# Antibody mutations against a DUF2190 domain-containing protein

The target is a DUF2190 domain-containing protein from Actinomycetes.

Target sequence: MSAIPMVTKHGPKTFHVTETVRGGQVVEARTGGKVGVAAADSGTVLGVSIGDAAPPSSASSADAFGNPLVSAVSVPEYTAVAYGGIEVRCVFSAAAAFGEAVVSAGDGKVKPAGASPTGRILGYVTEPAGVTAADQSGLVRTL

Starting antibody Fv, numbered sequentially along each chain: VH: QVQLQESGPGLVAPSQSLSITCTVSGFSLTGVDINWVRQPPGKGLEWLGMILDEENILYNSALKSRLSISKDNSKSQVFLKMNSLHTDDTARYYCARELNDSLAYWGQGTTVTVSS VL: DIVLTQSPASLSASVGETVTITCRASGNIYNLLAWYQQKQGKSPQLLVYYADRLADGVPSRFSGSGSGTQYSLKINSLQPDDFGSYYCQHHRLTVTFGGGTKLEIK

Predicted complex (target, then binder):
Amino acid sequence: MSAIPMVTKHGPKTFHVTETVRGGQVVEARTGGKVGVAAADSGTVLGVSIGDAAPPSSASSADAFGNPLVSAVSVPEYTAVAYGGIEVRCVFSAAAAFGEAVVSAGDGKVKPAGASPTGRILGYVTEPAGVTAADQSGLVRTL
Amino acid sequence: QVQLQESGPGLVAPSQSLSITCTVSGFSLTGVDINWVRQPPGKGLEWLGMILDEENILYNSALKSRLSISKDNSKSQVFLKMNSLHTDDTARYYCARELNDSLAYWGQGTTVTVSS
Amino acid sequence: DIVLTQSPASLSASVGETVTITCRASGNIYNLLAWYQQKQGKSPQLLVYYADRLADGVPSRFSGSGSGTQYSLKINSLQPDDFGSYYCQHHRLTVTFGGGTKLEIK
Repeated sequence: MSAIPMVTKHGPKTFHVTETVRGGQVVEARTGGKVGVAAADSGTVLGVSIGDAAPPSSASSADAFGNPLVSAVSVPEYTAVAYGGIEVRCVFSAAAAFGEAVVSAGDGKVKPAGASPTGRILGYVTEPAGVTAADQSGLVRTL
Repeated sequence: QVQLQESGPGLVAPSQSLSITCTVSGFSLTGVDINWVRQPPGKGLEWLGMILDEENILYNSALKSRLSISKDNSKSQVFLKMNSLHTDDTARYYCARELNDSLAYWGQGTTVTVSS
Repeated sequence: DIVLTQSPASLSASVGETVTITCRASGNIYNLLAWYQQKQGKSPQLLVYYADRLADGVPSRFSGSGSGTQYSLKINSLQPDDFGSYYCQHHRLTVTFGGGTKLEIK
């Protein structure tokens, strides 16, 4: 009997974005193997974006003389997505206790999953004091 | 200045293959989804498929066995191939650039007639 | 696969009227819905994305709304240039179009 080696690789993995995504936002699967900001109670949550990303922006970047304009700053078209046990800081839409399960609240935020969640569980609150109000941030260990 | 233009054969016989080229300008194909959509005469829009890159291609499930989408970023071109043509494949064929989970920019389309 | 059902299939209205076109999805599409206008002989043009966001250059008399499985496009104070066909489309994991609504002058 041969044993299958147990090699578990957990995030992050890099994905193209369909829309502007900021670090700390919950993301979901989108068409074409891309990600976008997760809808409230999304069933296809993948994890939390680590950095900022945006889809390709300007079609032209030349001045009136045809010389290339030098862009000051651009964000990458990809973001790393944290999952698989990675702990990240998320913004909460409601208070949550240490140890509570969380789901997407929409707008990149998280909320307590409640007793009968319809969304995919993102992870669990690992902020020791919990989060006491909406729009505060706290640590979440992703699944 | 974003522009897409389809170029195809016009008239094709049944059982043959269709090849259409979408040539884009005003943007780079790198990191951009291009979608193919067709419209039979007097009918609605039908999505055919899309390509982001060689590892991210999606097809309409009803047509998947007959479709192939590829691209050449250096030539700013996206290619649609459809095999085993039927007269029902007569349509205007569009390519379109995806942005914000929608088809923001469309080509003029090219009409393909499948007739003996 | 998600099916989009548009209603009505055709609609007659006068200039200056307000009309509403609906799109019902067979499952939750999480506001990933777009609306397109197609004038006869022309390519489709994006009007609305993410259910309620107007595309650049679209007049404010157009508005989108809805959530879950029910979505609407409202056109206030119809102009002559608004007559044509309208399509909804979802763009989540898979891509499908609604069957279309033809808006004709009464």

All structures, and all judgments of whether binding rises, falls or holds, are computed rather than measured.

## Round 1: heavy-chain R97V, light-chain L93M

Heavy-chain R97 (CDR-H3) hydrogen-bonds to the backbone of target P56. Light-chain L93 (CDR-L3) rests against target A29 and R30, and its backbone bonds to target T31.

The modelled interaction gets much weaker, so the starting antibody remains the working design. No reliable pose emerges, and either mutation could be responsible.

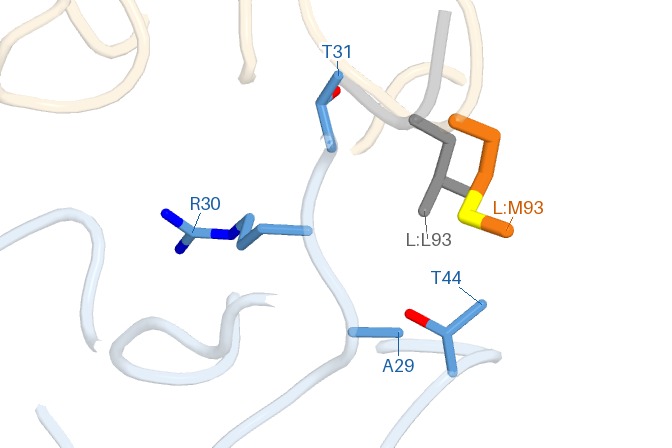
Light-chain L93M near target A29, R30 and T31, with the old side chain gray, the new one orange and target residues blue. Dashes in these pictures mark polar contacts in a single prediction; the text follows the consensus of the predictions, so the two can differ.

## Round 2: heavy-chain L58E, N100Y

Heavy-chain L58 (CDR-H2) grazes target T31, while N100 (CDR-H3) brushes target T18 and E19.

The pair is predicted to improve binding and becomes the working design. Heavy-chain Y100 lies against target E19 and P55 and forms a backbone-to-backbone hydrogen bond with target T18, whereas E58 only skims target G32. Light-chain R92 gains a similar bond with target T31. The aromatic ring plausibly fills unused space, though its contribution is not isolated.

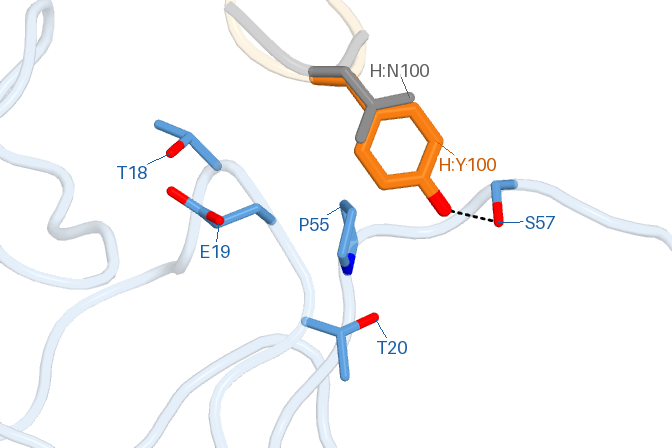
Heavy-chain N100Y near target T18, E19 and P55.

## Round 3: heavy-chain R97V, E98Y

In CDR-H3, heavy-chain R97 bonds to the target P56 backbone, and E98 forms a salt bridge with target K34.

These mutations are expected to reduce affinity sharply and are discarded. The complex cannot be modelled reliably. Tyrosine cannot replace the charge facing the lysine, but R97V may also contribute.

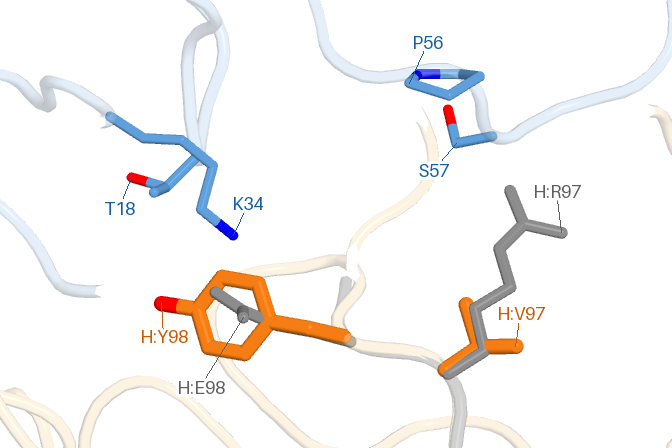
Heavy-chain E98Y and R97V, overlaid on the earlier pose, near target K34 and P56.

## Round 4: heavy-chain G31N, R97M, L99T

Heavy-chain G31 (CDR-H1) lightly touches target H16 and P56. In CDR-H3, R97 bonds to target P56 and L99 leans on target P55.

The modelled interface deteriorates badly, and the working design stands. Placement is again uncertain. Replacement of heavy-chain R97 is common to all the setbacks so far, but always alongside other mutations.

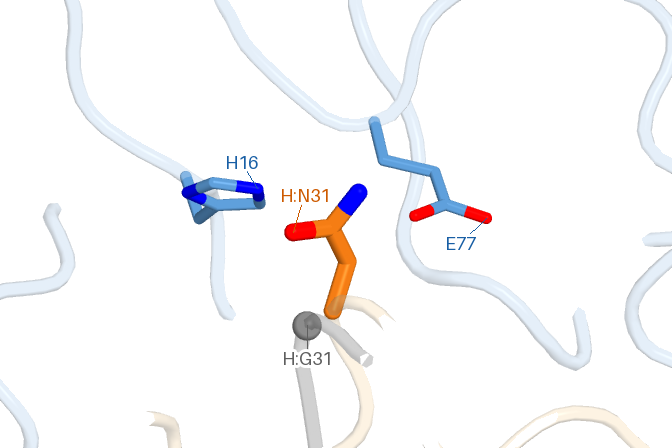
Heavy-chain G31N near target H16 and E77.

## Round 5: heavy-chain V32A, D33S, light-chain L93F

In CDR-H1, heavy-chain V32 contacts target P56 and D33 salt-bridges target K34. Light-chain L93 sits against target A29 and R30.

Predicted binding is essentially unchanged, and the mutations are not kept. Heavy-chain A32 has no steady contact, S33 hydrogen-bonds to target K34, and light-chain F93 meets target A29 and T44. Heavy-chain R97 loses its bond to target P56, suggesting that this bond alone does not explain the earlier setbacks.

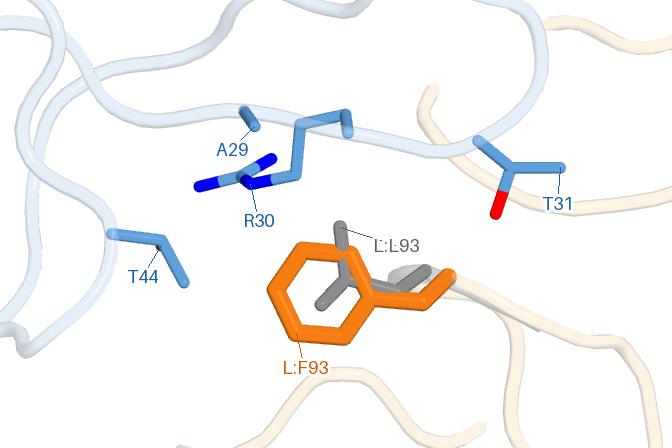
Light-chain L93F near target A29, T31 and T44.

## Round 6: heavy-chain L52Y, E98Y, D101S

Heavy-chain L52 (CDR-H2) and E98 both engage target K34. Heavy-chain D101 (CDR-H3) hydrogen-bonds to target T18 and salt-bridges target R30, despite lying near the like-charged target E19.

The trio is predicted to impair binding severely and is dropped. No trustworthy pose remains, perhaps because two salt bridges are removed at once.

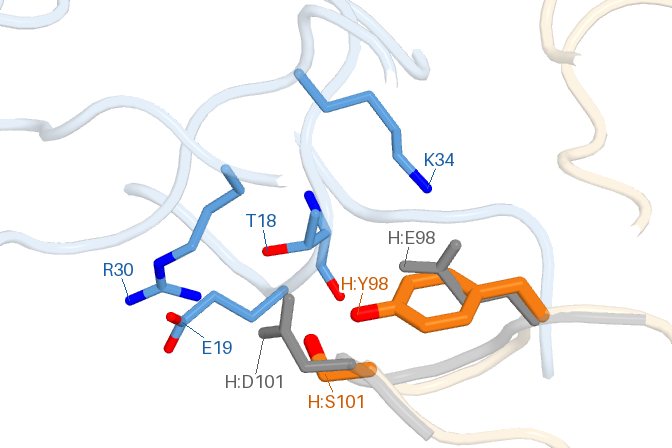
Heavy-chain D101S and E98Y, overlaid on the earlier pose, near target T18, R30 and K34.

## Round 7: light-chain Y30D, R92H

Light-chain Y30 (CDR-L1) covers target A39. Light-chain R92 (CDR-L3) salt-bridges target E28 and hydrogen-bonds to target T31 and S42.

Expected affinity falls steeply, so neither mutation is retained. The binding geometry is unresolved. Histidine, shorter and mostly neutral, probably cannot keep the salt bridge, and aspartate offers little surface to an alanine.

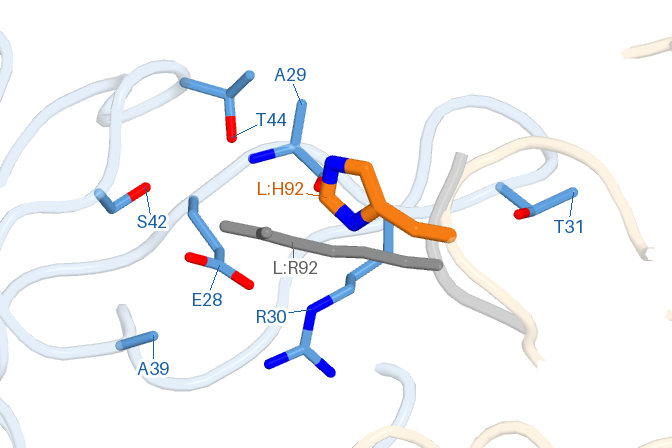
Light-chain R92H, overlaid on the earlier pose, near target E28, T31 and S42.

## Round 8: heavy-chain N56H, D101S

Heavy-chain N56 (CDR-H2) rests on target G32, and D101 links target T18 and R30.

The modelled interaction becomes far weaker, and the pair is set aside. With no dependable pose, the cause is uncertain, but the recurrence of D101S points toward the missing carboxylate.

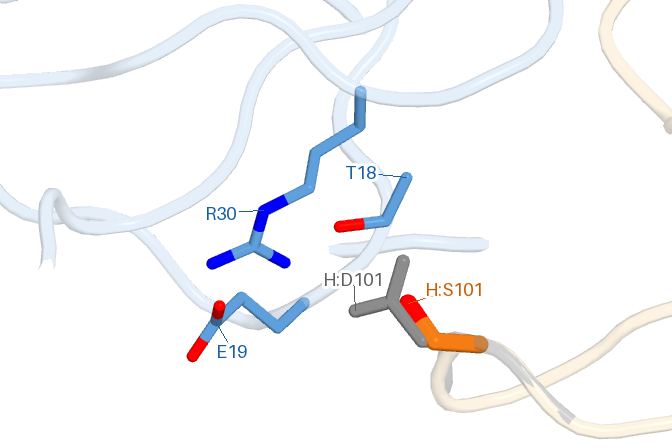
Heavy-chain D101S, overlaid on the earlier pose, near target T18, E19 and R30.

## Round 9: heavy-chain V32G, L52I

Heavy-chain V32 sits against target P56, and L52 against target K34.

The modelled interface improves, making this the working design. Heavy-chain I52 contacts target H16 as well as K34, while G32 hardly reaches target P56. Heavy-chain framework residue W47 now meets target T31, and heavy-chain N56 hydrogen-bonds to the target G32 backbone. Some packing elsewhere is lost, so the gain may reflect a subtle resettling of the loops.

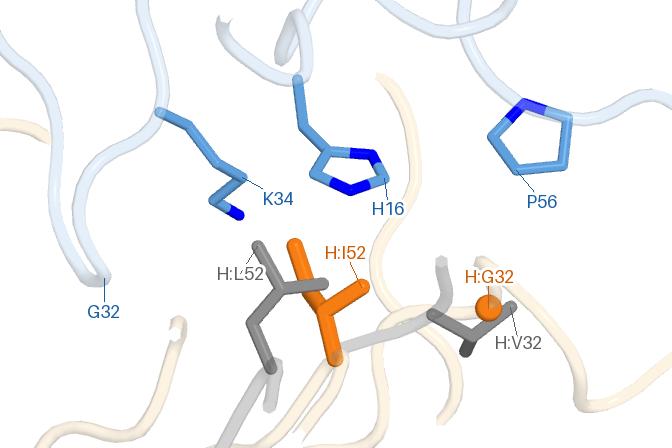
Heavy-chain L52I and V32G near target H16, K34 and P56.

## Round 10: heavy-chain I52T, Y100W

Heavy-chain I52 contacts target H16 and K34. Heavy-chain Y100 lies on target E19 and P55 and bonds to the target T18 backbone.

Binding is predicted to suffer greatly, and both mutations are rejected. The pose shifts: heavy-chain T52 moves to target G32, and W100 keeps only the backbone bond. Target K34 exchanges heavy-chain E98 for D53 as a salt-bridge partner. Threonine may be too small and polar, or tryptophan too bulky.

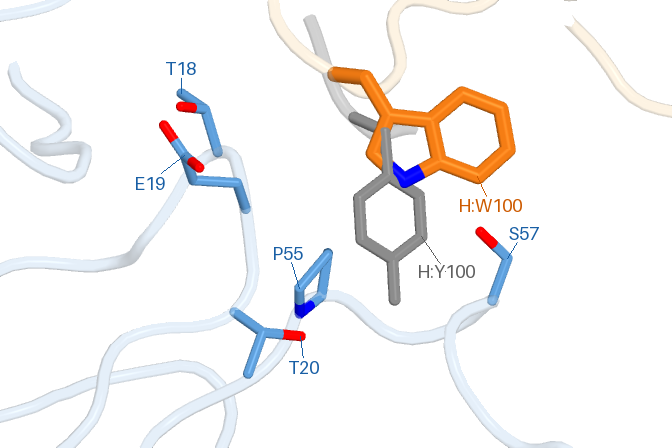
Heavy-chain Y100W near target T18, E19 and P55.

## Round 11: heavy-chain G31N, light-chain L32M

Heavy-chain G31 only skims target P56 and E77. Light-chain L32 (CDR-L1) rests against target R30.

The mutations are expected to enhance affinity and are carried forward. Heavy-chain N31 reaches target H16 and E77, while light-chain M32 keeps the contact with target R30. Adding a polar side chain beside polar target residues may help, which suggests that G31N was not the problem in round 4.

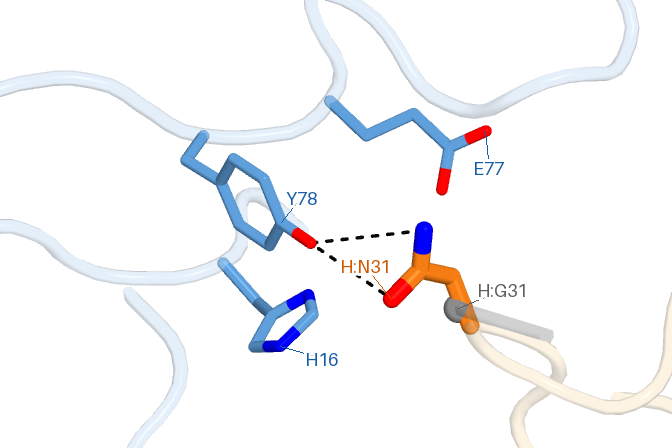
Heavy-chain G31N near target H16, E77 and Y78.

## Round 12: heavy-chain I57V, light-chain Y30E

Heavy-chain I57 (CDR-H2) grazes target G32, and light-chain Y30 covers target A39.

The modelled interface deteriorates markedly, leaving the working design as it was. No credible pose is found. As in round 7, an acid replaces the light-chain ring, and nearby target E28 and D41 may repel it.

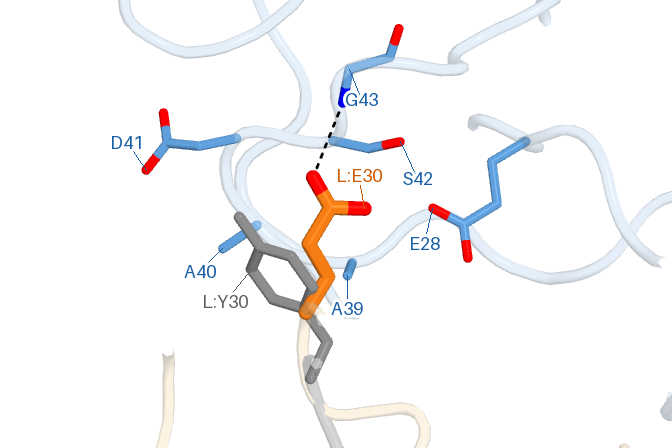
Light-chain Y30E near target E28, A39 and D41.

## Round 13: heavy-chain I52L, D53N, light-chain Y30H

In CDR-H2, heavy-chain I52 contacts target H16 and K34, and D53 brushes target H16. Light-chain Y30 lies on target A39.

The modelled interaction gets stronger, and all three mutations enter the working design. Each new residue keeps its predecessor's partners, so the contacts do not explain the gain. Histidine apparently suits light-chain position 30 by preserving a ring without adding negative charge.

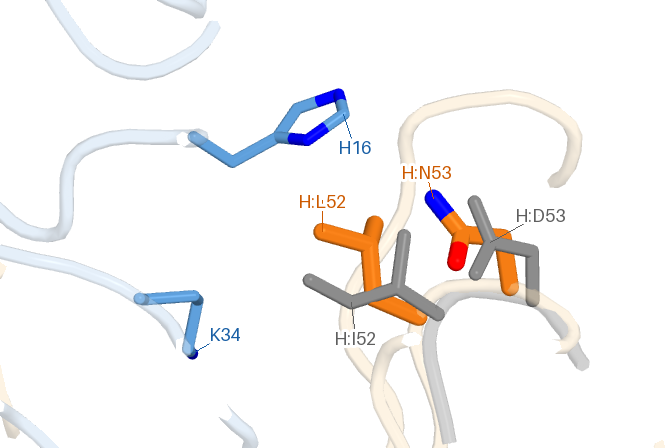
Heavy-chain I52L and D53N near target H16 and K34.

## Round 14: heavy-chain L52G, D101G, light-chain Y50Q

Heavy-chain L52 contacts target H16 and K34, and D101 holds target T18 and R30. Light-chain Y50 (CDR-L2) lightly touches target T18 and E19.

A large loss of affinity is expected, and the set is discarded. The antibody has no well-defined placement. The glycines remove both hydrophobic packing and a salt bridge, and may loosen their loops.

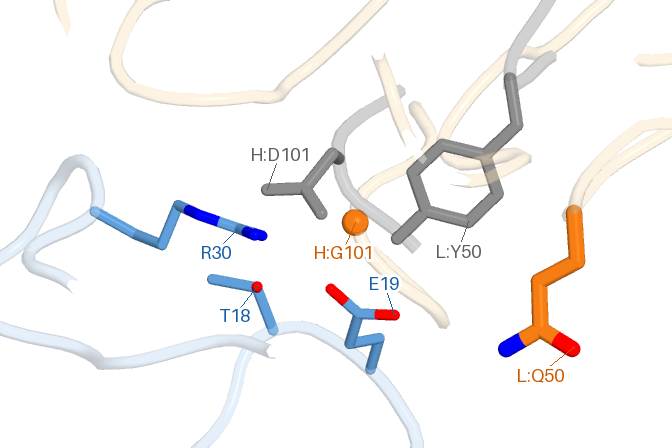
Heavy-chain D101G and light-chain Y50Q near target T18, E19 and R30.

## Round 15: heavy-chain D101N, light-chain L93A

Heavy-chain D101 pairs with target R30 and T18, while light-chain L93 lies against target A29 and R30.

The pair is predicted to impair binding substantially and is not adopted. No reliable pose results. Asparagine keeps aspartate's shape without its charge, hinting that the charge matters, although alanine also gives up packing around target R30.

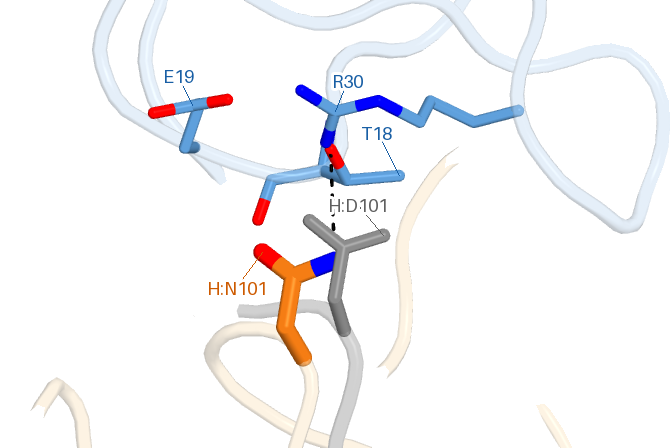
Heavy-chain D101N near target T18, E19 and R30.

## Round 16: heavy-chain L99F, light-chain L93N

Heavy-chain L99 now only brushes target P55 and P56. Light-chain L93 contacts target A29 and R30 and bonds to target T31.

The modelled interaction gets much weaker, and the working design stays. Heavy-chain F99 reaches target P55, D63, A64 and F65, but Y100 loses its backbone bond to target T18, and light-chain N93 merely grazes target T31. The added contacts apparently cannot offset these losses.

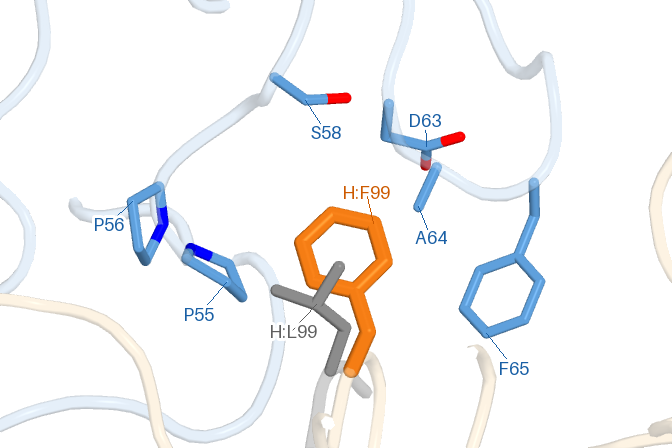
Heavy-chain L99F near target P55, D63, A64 and F65.

## What the target wants from a binder

The best design comes from round 13 and is predicted to bind far better than the start, with a confidently modelled interface. It carries heavy-chain G31N, V32G, D53N, L58E and N100Y, and light-chain Y30H and L32M.

Final sequence: VH: QVQLQESGPGLVAPSQSLSITCTVSGFSLTNGDINWVRQPPGKGLEWLGMILNEENIEYNSALKSRLSISKDNSKSQVFLKMNSLHTDDTARYYCARELYDSLAYWGQGTTVTVSS VL: DIVLTQSPASLSASVGETVTITCRASGNIHNMLAWYQQKQGKSPQLLVYYADRLADGVPSRFSGSGSGTQYSLKINSLQPDDFGSYYCQHHRLTVTFGGGTKLEIK

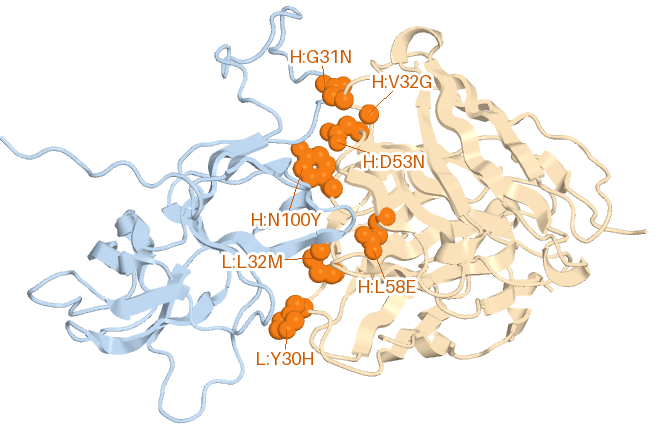
The final complex, with the target pale blue, the antibody pale orange and side chains differing from the start as orange spheres.

The predictions favor complementary charges: heavy-chain D101 facing target R30, heavy-chain E98 and D33 facing target K34, and light-chain R92 facing target E28. Of these, only D33 was replaced, by serine, without a predicted loss.

They also favor leucine or isoleucine at heavy-chain 52 against target H16 and K34, tyrosine at heavy-chain 100 over target E19 and P55, and asparagine at heavy-chain 31, which hydrogen-bonds to target E77 in the final model. The light chain appears to need a ring at position 30 beside target A39 and a sizeable hydrophobic residue at 93 beside target A29.

The predictions argue against neutralizing heavy-chain D101 or E98, placing an acid at light-chain 30, shrinking heavy-chain 52, or replacing heavy-chain R97, whose role remains unexplained. Every round combined mutations, so these preferences are inferences from recurring patterns.